Target, a DNA-binding protein from Alphaproteobacteria: MMKLRTAAQYCDLAPANFMREVAAGRLSLPVQLGGDDHWDREALDLDLSRLSGAVDDWRKDQPGLAAA

Starting nanobody (VHH): QVQLQESGGGLVQAGGSLRLSCTASGRTSDIQTAGWFRQAPGKDREFVAAILLRYGVSDNAGSVKGRFTISRDNAKNTVYLQMNSLKPEDTAVYYCAAAVPNSRGGPEGYGYWGQGTQVTVSS

Modelled complex:
């Protein structure tokens, strides 16, 4: 679990840009731990893999509005 | 247990403005992110804008940057989308969406959705 600065650094983003990606829903939301927001590294790894196109297939990346 | 209700949609001529509202009820203290998506007929759902309610940090899709502004009123449990300089291609059903703790990233991270409000921009 990583606080904001560490989580942003892990993704190689400035903290403001990291938070924008979280707001956009491209990166996972934090959980509250000890009164502060913390990000799970494995959740961020999955987010980054999805964004980088490592599993890029339009059928794999597009769950459809009807499925939601 | 969160319910979202959109309002403010309608018909407007190109270049005009509309303000959409999304009011949350239920366990609203769990909401971390609120946002707007839109879906035009025959197209996939598209991210429009979102805001982190605790931080006030927002993001807009590139297609609406500079024209749409998302804001919040935490006292009213309401999020707004101010839509300026509207174009016919902005015509869509606009959905309010909310994400809670432990939500995954990506579109699936939004677990709560409103019914949608129609915005139609005539030229």
């Amino acid at each position: 679990m990583m606080k904001l600065r560490t989580a942003a650094q892990y993704c190689d983003l400035a903290p403001a840009n990291f938070m924008r990606e979280v707001a956009a829903g491209r990166l996972s939301l934090p959980v509250q731990l000890g009164g502060d927001d913390h990000w799970d590294r494995e959740a961020l790894d999955l987010d980054l893999s999805r964004l980088s196109g490592a599993v890029d297939d339009w059928r794999k990346d597009q769950p459809g509005l009807a499925a939601a | 247990q969160v319910q979202l209700q959109e309002s403010g949609g309608g018909l407007v001529q190109a270049g005009g403005s509309l303000r959409l509202s999304c009011t949350a009820s239920g366990r609203t203290s769990d909401i971390q992110t609120a946002g707007w998506f839109r879906q035009a007929p025959g197209k996939d759902r598209e991210f429009v804008a979102a805001i982190l309610l605790r931080y006030g940090v927002s993001d807009n899709a590139g297609s609406v940057k500079g024209r749409f502004t998302i804001s919040r009123d935490n006292a009213k449990n309401t999020v707004y989308l101010q839509m300026n300089s509207l174009k016919p291609e902005d015509t869509a059903v606009y959905y309010c969406a909310a994400a809670v703790p432990n939500s995954r990233g990506g579109p699936e991270g939004y677990g709560y959705w409103g019914q949608g409000t129609q915005v139609t921009v005539s030229s």

The site runs from a target helix (Met19 to Ala24) through a loop (Gly25 to Pro30), with Val31, Asp37 and another helix (Ala43 to Arg50) nearby. Numbering is sequential along each chain and follows no antibody scheme. All structures and binding effects here are computed, and none is measured.

## Round 1: position 50

Ala50Leu, in the binder's CDR2, is predicted to weaken binding. Neither the start nor this variant docks convincingly, so contacts cannot say why. The start remains the running best.

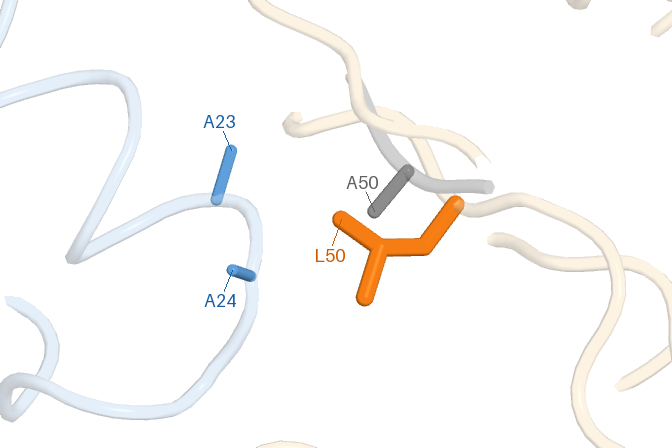
Ala50Leu with target Ala23 and Ala24, showing the old side chain in gray, the new one in orange and target residues in blue. In every panel, a dashed line is a polar contact in that particular model; some don't hold up in repeat predictions, and the text doesn't count them.

## Round 2: positions 52 and 110

With Leu52Arg in CDR2 and Tyr110Leu in CDR3, computed binding goes down. One swap adds a charge and the other removes an aromatic ring, but there is no reliable pose in which to judge them. Both are dropped.

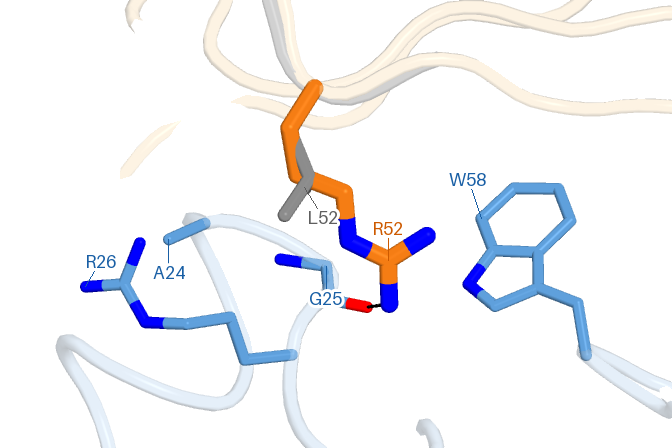
Leu52Arg with target Ala24, Gly25, Arg26 and Trp58, the old binder overlaid on the new pose.

## Round 3: positions 33, 50, 58 and 106

Thr33Ile, Ala50Leu, Ser58Phe and Gly106Leu together decrease predicted affinity. Adding hydrophobic bulk across all three CDRs still produces no well-defined complex, and the start stays.

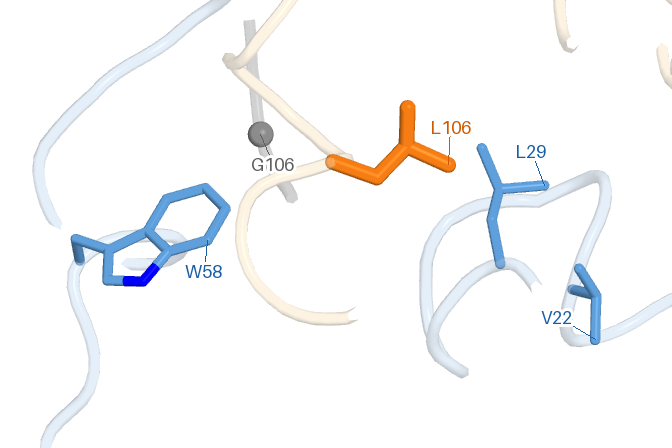
Gly106Leu with target Val22, Leu29 and Trp58, the old binder overlaid on the new pose.

## Round 4: positions 33, 54, 57 and 58

The variant with Thr33Gly, Arg54Leu, Val57Ile and Ser58Pro is expected to be a weaker binder than the start. Glycine in CDR1 and proline in CDR2 could alter loop shape, but the docking is too uncertain to tell. None of the swaps is kept.

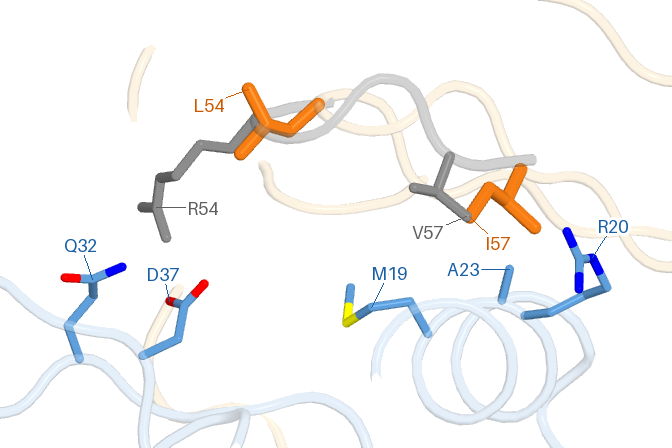
Val57Ile and Arg54Leu with target Met19, Arg20, Ala23, Gln32 and Asp37.

## Round 5: position 105

Gly105Tyr leaves predicted binding about the same. A large aromatic group in CDR3 does not settle the binder on the target, so the running best keeps its glycine.

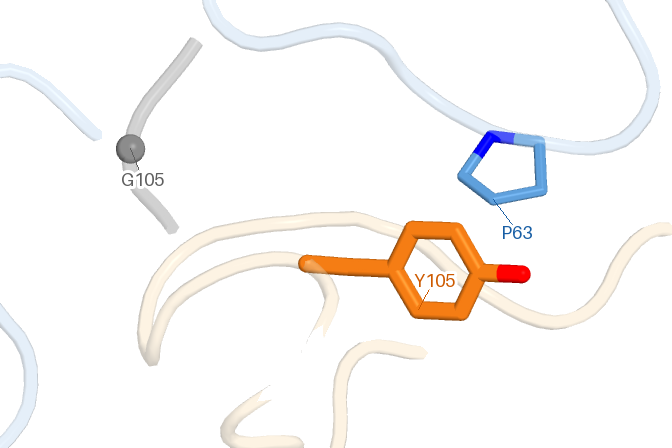
Gly105Tyr with target Pro63, the old binder overlaid on the new pose.

## Round 6: positions 32 and 102

Gln32Met and Asn102Gly are predicted to strengthen binding, and both enter the running best. A credible pose now appears. Binder Met32 in CDR1 rests against target Leu29 and Pro30, while Gly102 in CDR3 makes a backbone-to-backbone hydrogen bond with that proline.

Methionine plausibly suits this nonpolar patch better than glutamine, and glycine may help CDR3 lie along the target loop. The swaps arrive together, so neither gets sole credit.

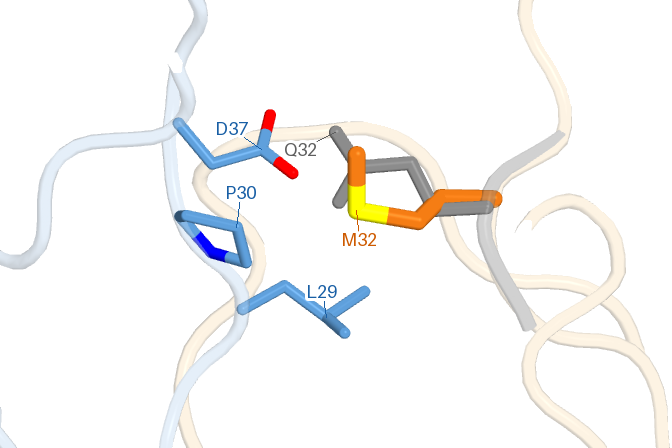
Gln32Met with target Leu29, Pro30 and Asp37.

## Round 7: position 105

Gly105Ala increases predicted affinity and is carried forward. The glycine backbone hydrogen-bonds to target Ser28, Asp47 and Arg50. Alanine keeps the bonds to Ser28 and Arg50 and adds packing against target Arg26 and Leu27. Elsewhere, binder Asp59 loses its salt bridge to Arg26.

As this is a lone swap, the gain belongs to it. The methyl group probably fills a small space beside the target loop, outweighing the lost polar contacts.

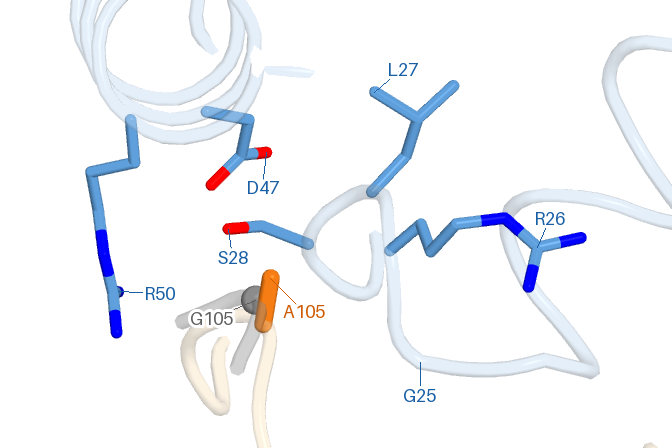
Gly105Ala with target Gly25 through Ser28, Asp47 and Arg50.

## Round 8: positions 52 and 55

After Leu52Asp and Tyr55Phe, predicted binding is far weaker, and the pair is discarded. In the running best, binder Leu52 covers target Val22 and Ala23, while Tyr55 lies against target Met19 and Asp37 and hydrogen-bonds to the latter. The variant has no dependable pose. A carboxylate facing a nonpolar surface, the missing tyrosine hydroxyl, or both could be responsible.

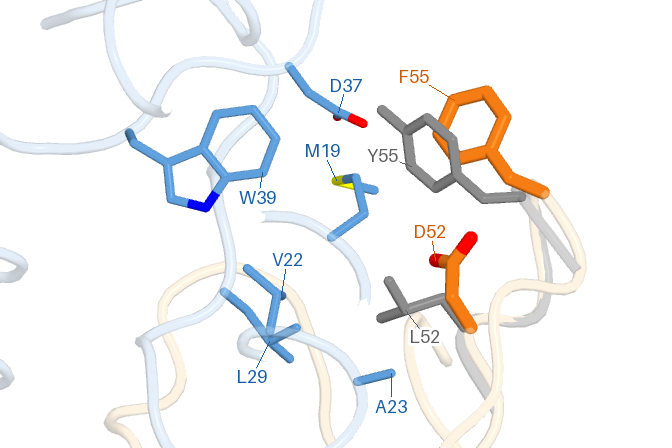
Tyr55Phe and Leu52Asp, overlaid on the earlier pose, with target Met19, Val22, Ala23 and Asp37.

## Round 9: positions 50 and 103

Ala50Arg with Ser103Asp sends computed binding sharply down, so neither is kept. Binder Ala50 only grazes target Ala23, and Ser103 pairs its backbone with that of target Leu29. After the swaps, the docking becomes uncertain. Larger, charged groups may be hard to accommodate beside these nonpolar residues.

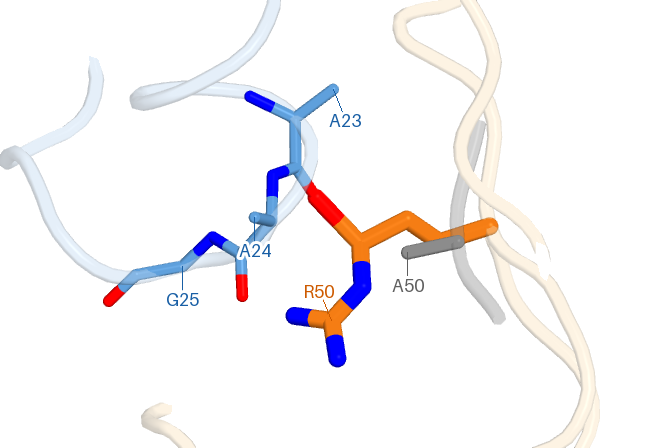
Ala50Arg with target Ala23, Ala24 and Gly25.

## Round 10: positions 59 and 102

Asp59Asn and Gly102Asp are predicted to weaken binding. Binder Asp59 sits against target Ala23 and Ala24, whereas asparagine contacts Arg20 and Ala24 and hydrogen-bonds to the Arg20 backbone. Binder Asp102 keeps the bond to target Pro30 and reaches Val31, and binder Leu52 picks up target Met19.

These added contacts do not explain the loss, though partly burying a charge at 102 could be costly. The running best is unchanged.

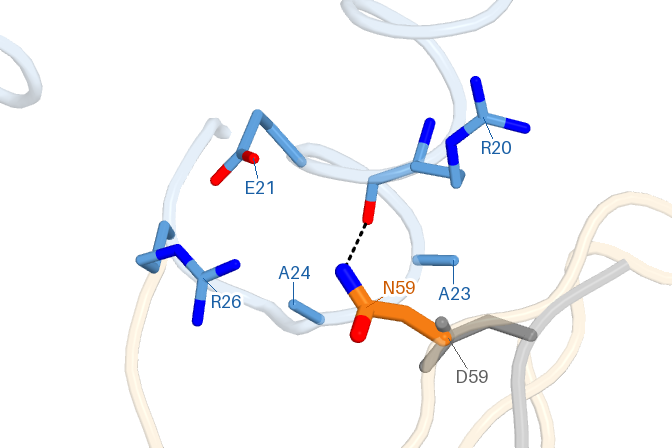
Asp59Asn with target Arg20, Glu21, Ala23, Ala24 and Arg26.

## Round 11: position 110

Tyr110Ser alone causes a large decrease in predicted affinity and is rejected. Binder Tyr110 has no consistent contact with the target, yet with serine there the pose is no longer well defined. The ring may support the shape of CDR3 from within the nanobody, although target contacts cannot confirm that.

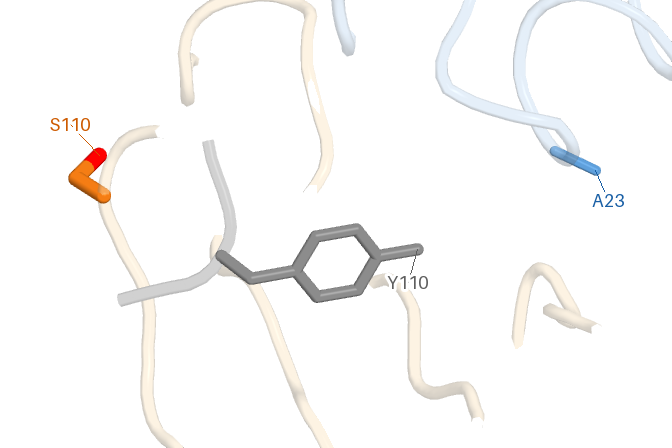
Tyr110Ser, overlaid on the earlier pose, with target Ala23.

## Round 12: positions 32 and 105

With Met32Glu and Ala105Gly, predicted binding is weaker, and both are dropped. Binder Glu32 still touches target Leu29 but loses Pro30. Gly105 regains its hydrogen bond to target Asp47 while giving up the packing against Arg26 and Leu27. Both swaps remove nonpolar contact with the target loop, a likely cause that agrees with round 7.

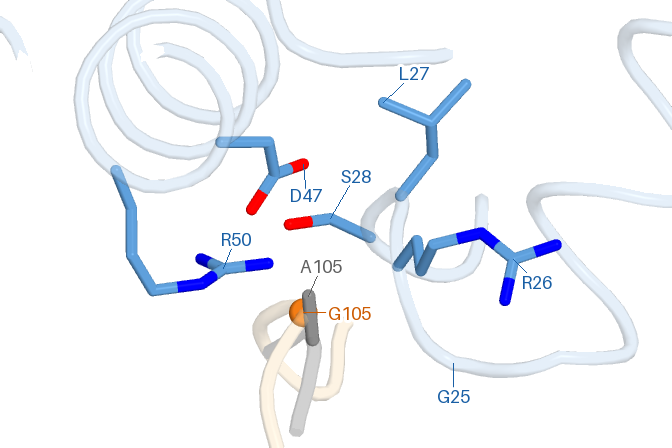
Ala105Gly with target Gly25 through Ser28, Asp47 and Arg50.

## Round 13: positions 33 and 107

Thr33Ser plus Pro107Met makes computed binding go up, giving a new running best. Binder Thr33 only brushes target Leu29, while the smaller serine settles against it. Neither proline nor methionine at 107 holds a lasting target contact. A closer CDR1 fit could explain the gain, as could freeing the CDR3 backbone from proline.

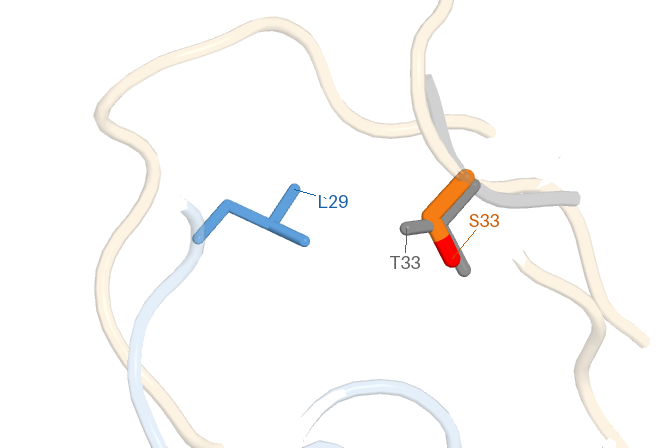
Thr33Ser with target Leu29.

## Round 14: positions 33, 57, 103 and 104

Ser33Glu, Val57Thr, Ser103Tyr and Arg104Met are expected to give a much weaker binder, and none is kept. Beforehand, binder Ser33 and Ser103 both meet target Leu29, Val57 leans on target Met19 and Arg20, and Arg104 lightly touches target Ser28 and Leu46. Afterward, no trustworthy pose remains. Charge and bulk around Leu29 are reasonable suspects, but the effects cannot be separated.

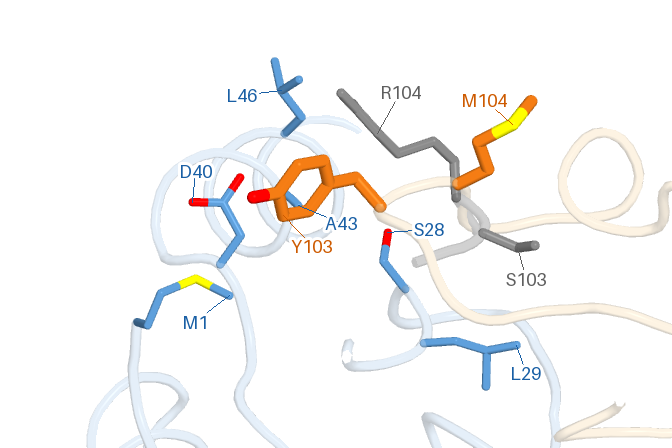
Ser103Tyr and Arg104Met, overlaid on the earlier pose, with target Ser28, Leu29, Ala43 and Leu46.

## Round 15: positions 50, 58, 102 and 106

Ala50Ile, Ser58Arg, Gly102Tyr and Gly106Ser greatly decrease predicted affinity, so the running best stands. The pose shifts. Binder Tyr102 reaches target Met1, Val31 and Asp40, and its backbone bond moves from Pro30 to Leu29. Ile50 presses more closely on target Ala23, which Arg58 only skims.

Binder Asp59, Pro101 and Arg104 also gain contacts. However, Ser106 loses the backbone bond to target Gly25, and Ala105 loses its hold on target Arg26, Leu27 and Ser28. The new contacts apparently cannot make up for moving CDR3 out of register.

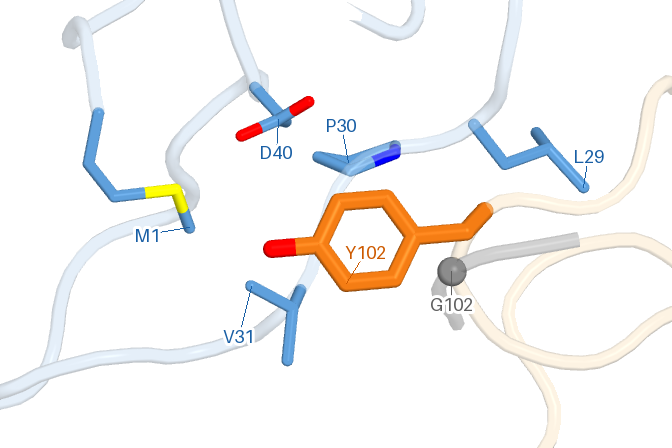
Gly102Tyr with target Met1, Leu29, Pro30, Val31 and Asp40.

## Round 16: positions 30, 59, 103 and 111

With Asp30Ser, Asp59Ser, Ser103Ala and Gly111Ala, predicted binding is stronger, and all four join the running best. Going in, binder Asp59 touches target Ala24 and again forms a salt bridge with Arg26. Serine gives up that bridge and fits against both Ala23 and Ala24. Binder Ala103 retains the backbone bond to target Leu29 and adds packing against it.

Binder positions 30 and 111 make no regular target contact before or after. Snug fits by small residues offer a plausible explanation, though indirect effects may contribute.

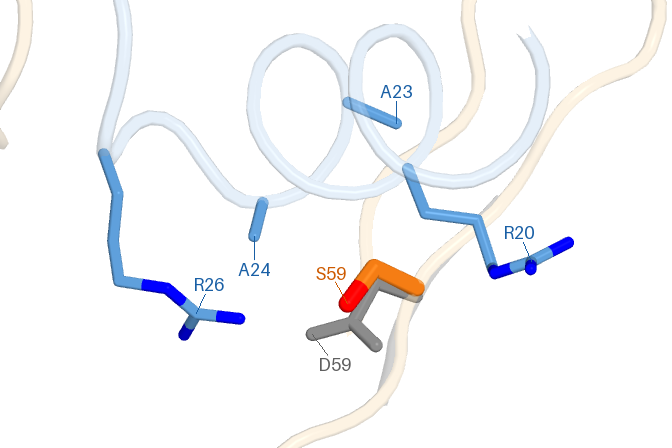
Asp59Ser with target Arg20, Ala23, Ala24 and Arg26.

## Round 17: positions 59, 103, 105 and 106

Ser59Asp, Ala103Thr, Ala105Gly and Gly106Asn are predicted to weaken binding severely and are discarded. All three altered CDR3 residues lose their contacts along target Gly25 to Leu29. Binder Asp59 forms a salt bridge with target Arg59, and framework Phe47 leaves target Ala24 for that same arginine. Losing the CDR3 grip on the loop is probably the main cost.

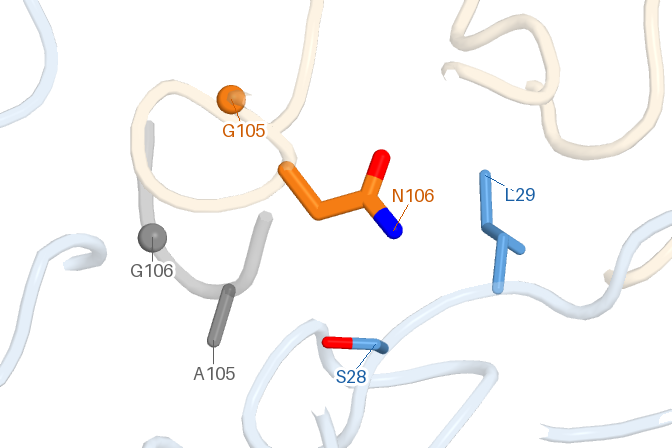
Ala105Gly and Gly106Asn with target Ser28 and Leu29, the old binder overlaid on the new pose.

## Round 18: positions 57 and 102

For Val57Trp with Gly102Leu, computed binding goes down, and neither is kept. Binder Trp57 retains target Met19 and Arg20 and adds Ala16. Leu102 keeps the bond to target Pro30, and both it and binder Pro101 gain contact with target Val31. The contacts alone do not account for the decline, but it fits a preference for glycine at 102.

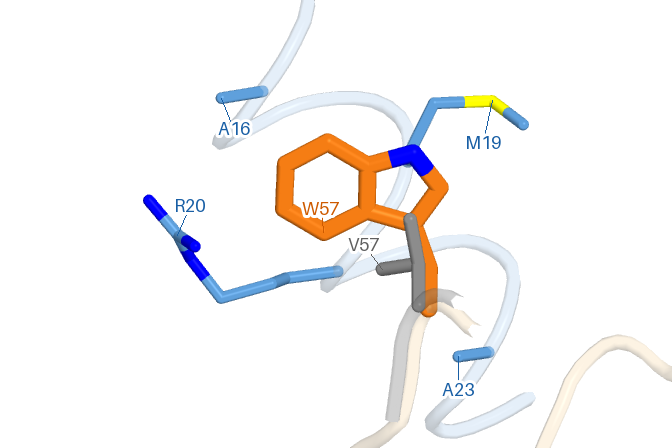
Val57Trp with target Ala16, Met19, Arg20 and Ala23.

## The overall best and what the target favors

The round 16 design is the overall best, with a confidently modelled interface and far stronger predicted binding than the start. It carries Asp30Ser, Gln32Met, Thr33Ser, Asp59Ser, Asn102Gly, Ser103Ala, Gly105Ala, Pro107Met and Gly111Ala.

Its sequence: QVQLQESGGGLVQAGGSLRLSCTASGRTSSIMSAGWFRQAPGKDREFVAAILLRYGVSSNAGSVKGRFTISRDNAKNTVYLQMNSLKPEDTAVYYCAAAVPGARAGMEGYAYWGQGTQVTVSS

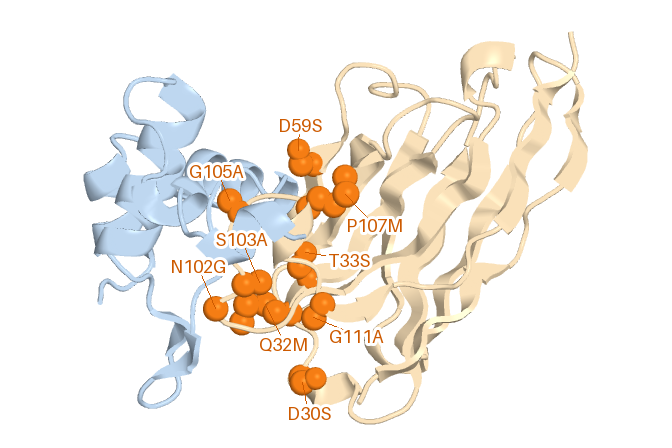
The final complex, with the target pale blue, the binder pale orange and side chains that differ from the start as orange spheres.

The predictions favor a CDR3 that follows the target's Gly25 to Pro30 loop through backbone hydrogen bonds. That means small binder residues: glycine at 102 and 106, and alanine at 103 and 105, with only Ala105 supported by a lone swap. In CDR1, nonpolar Met32 and small Ser33 cover target Leu29. In the final model, binder Arg104 and Glu108 add salt bridges to target Asp47 and Arg50, respectively.

Against the target's Met19 to Ala24 helix, the favored binder has hydrophobic Phe47, Leu52 and Val57, with small residues at 50 and 59. Its Arg54 and Tyr55 supply a positive charge and a hydrogen-bond donor for target Asp37. Tyr110 is worth keeping despite its lack of steady target contact.

The predictions argue against added bulk at binder positions 50, 102, 103 and 106, and against acidic residues at 32, 33, 52, 102 and 103, though most of that evidence comes from combined swaps. They favor a close fit along the target loop over extra contacts made by larger side chains.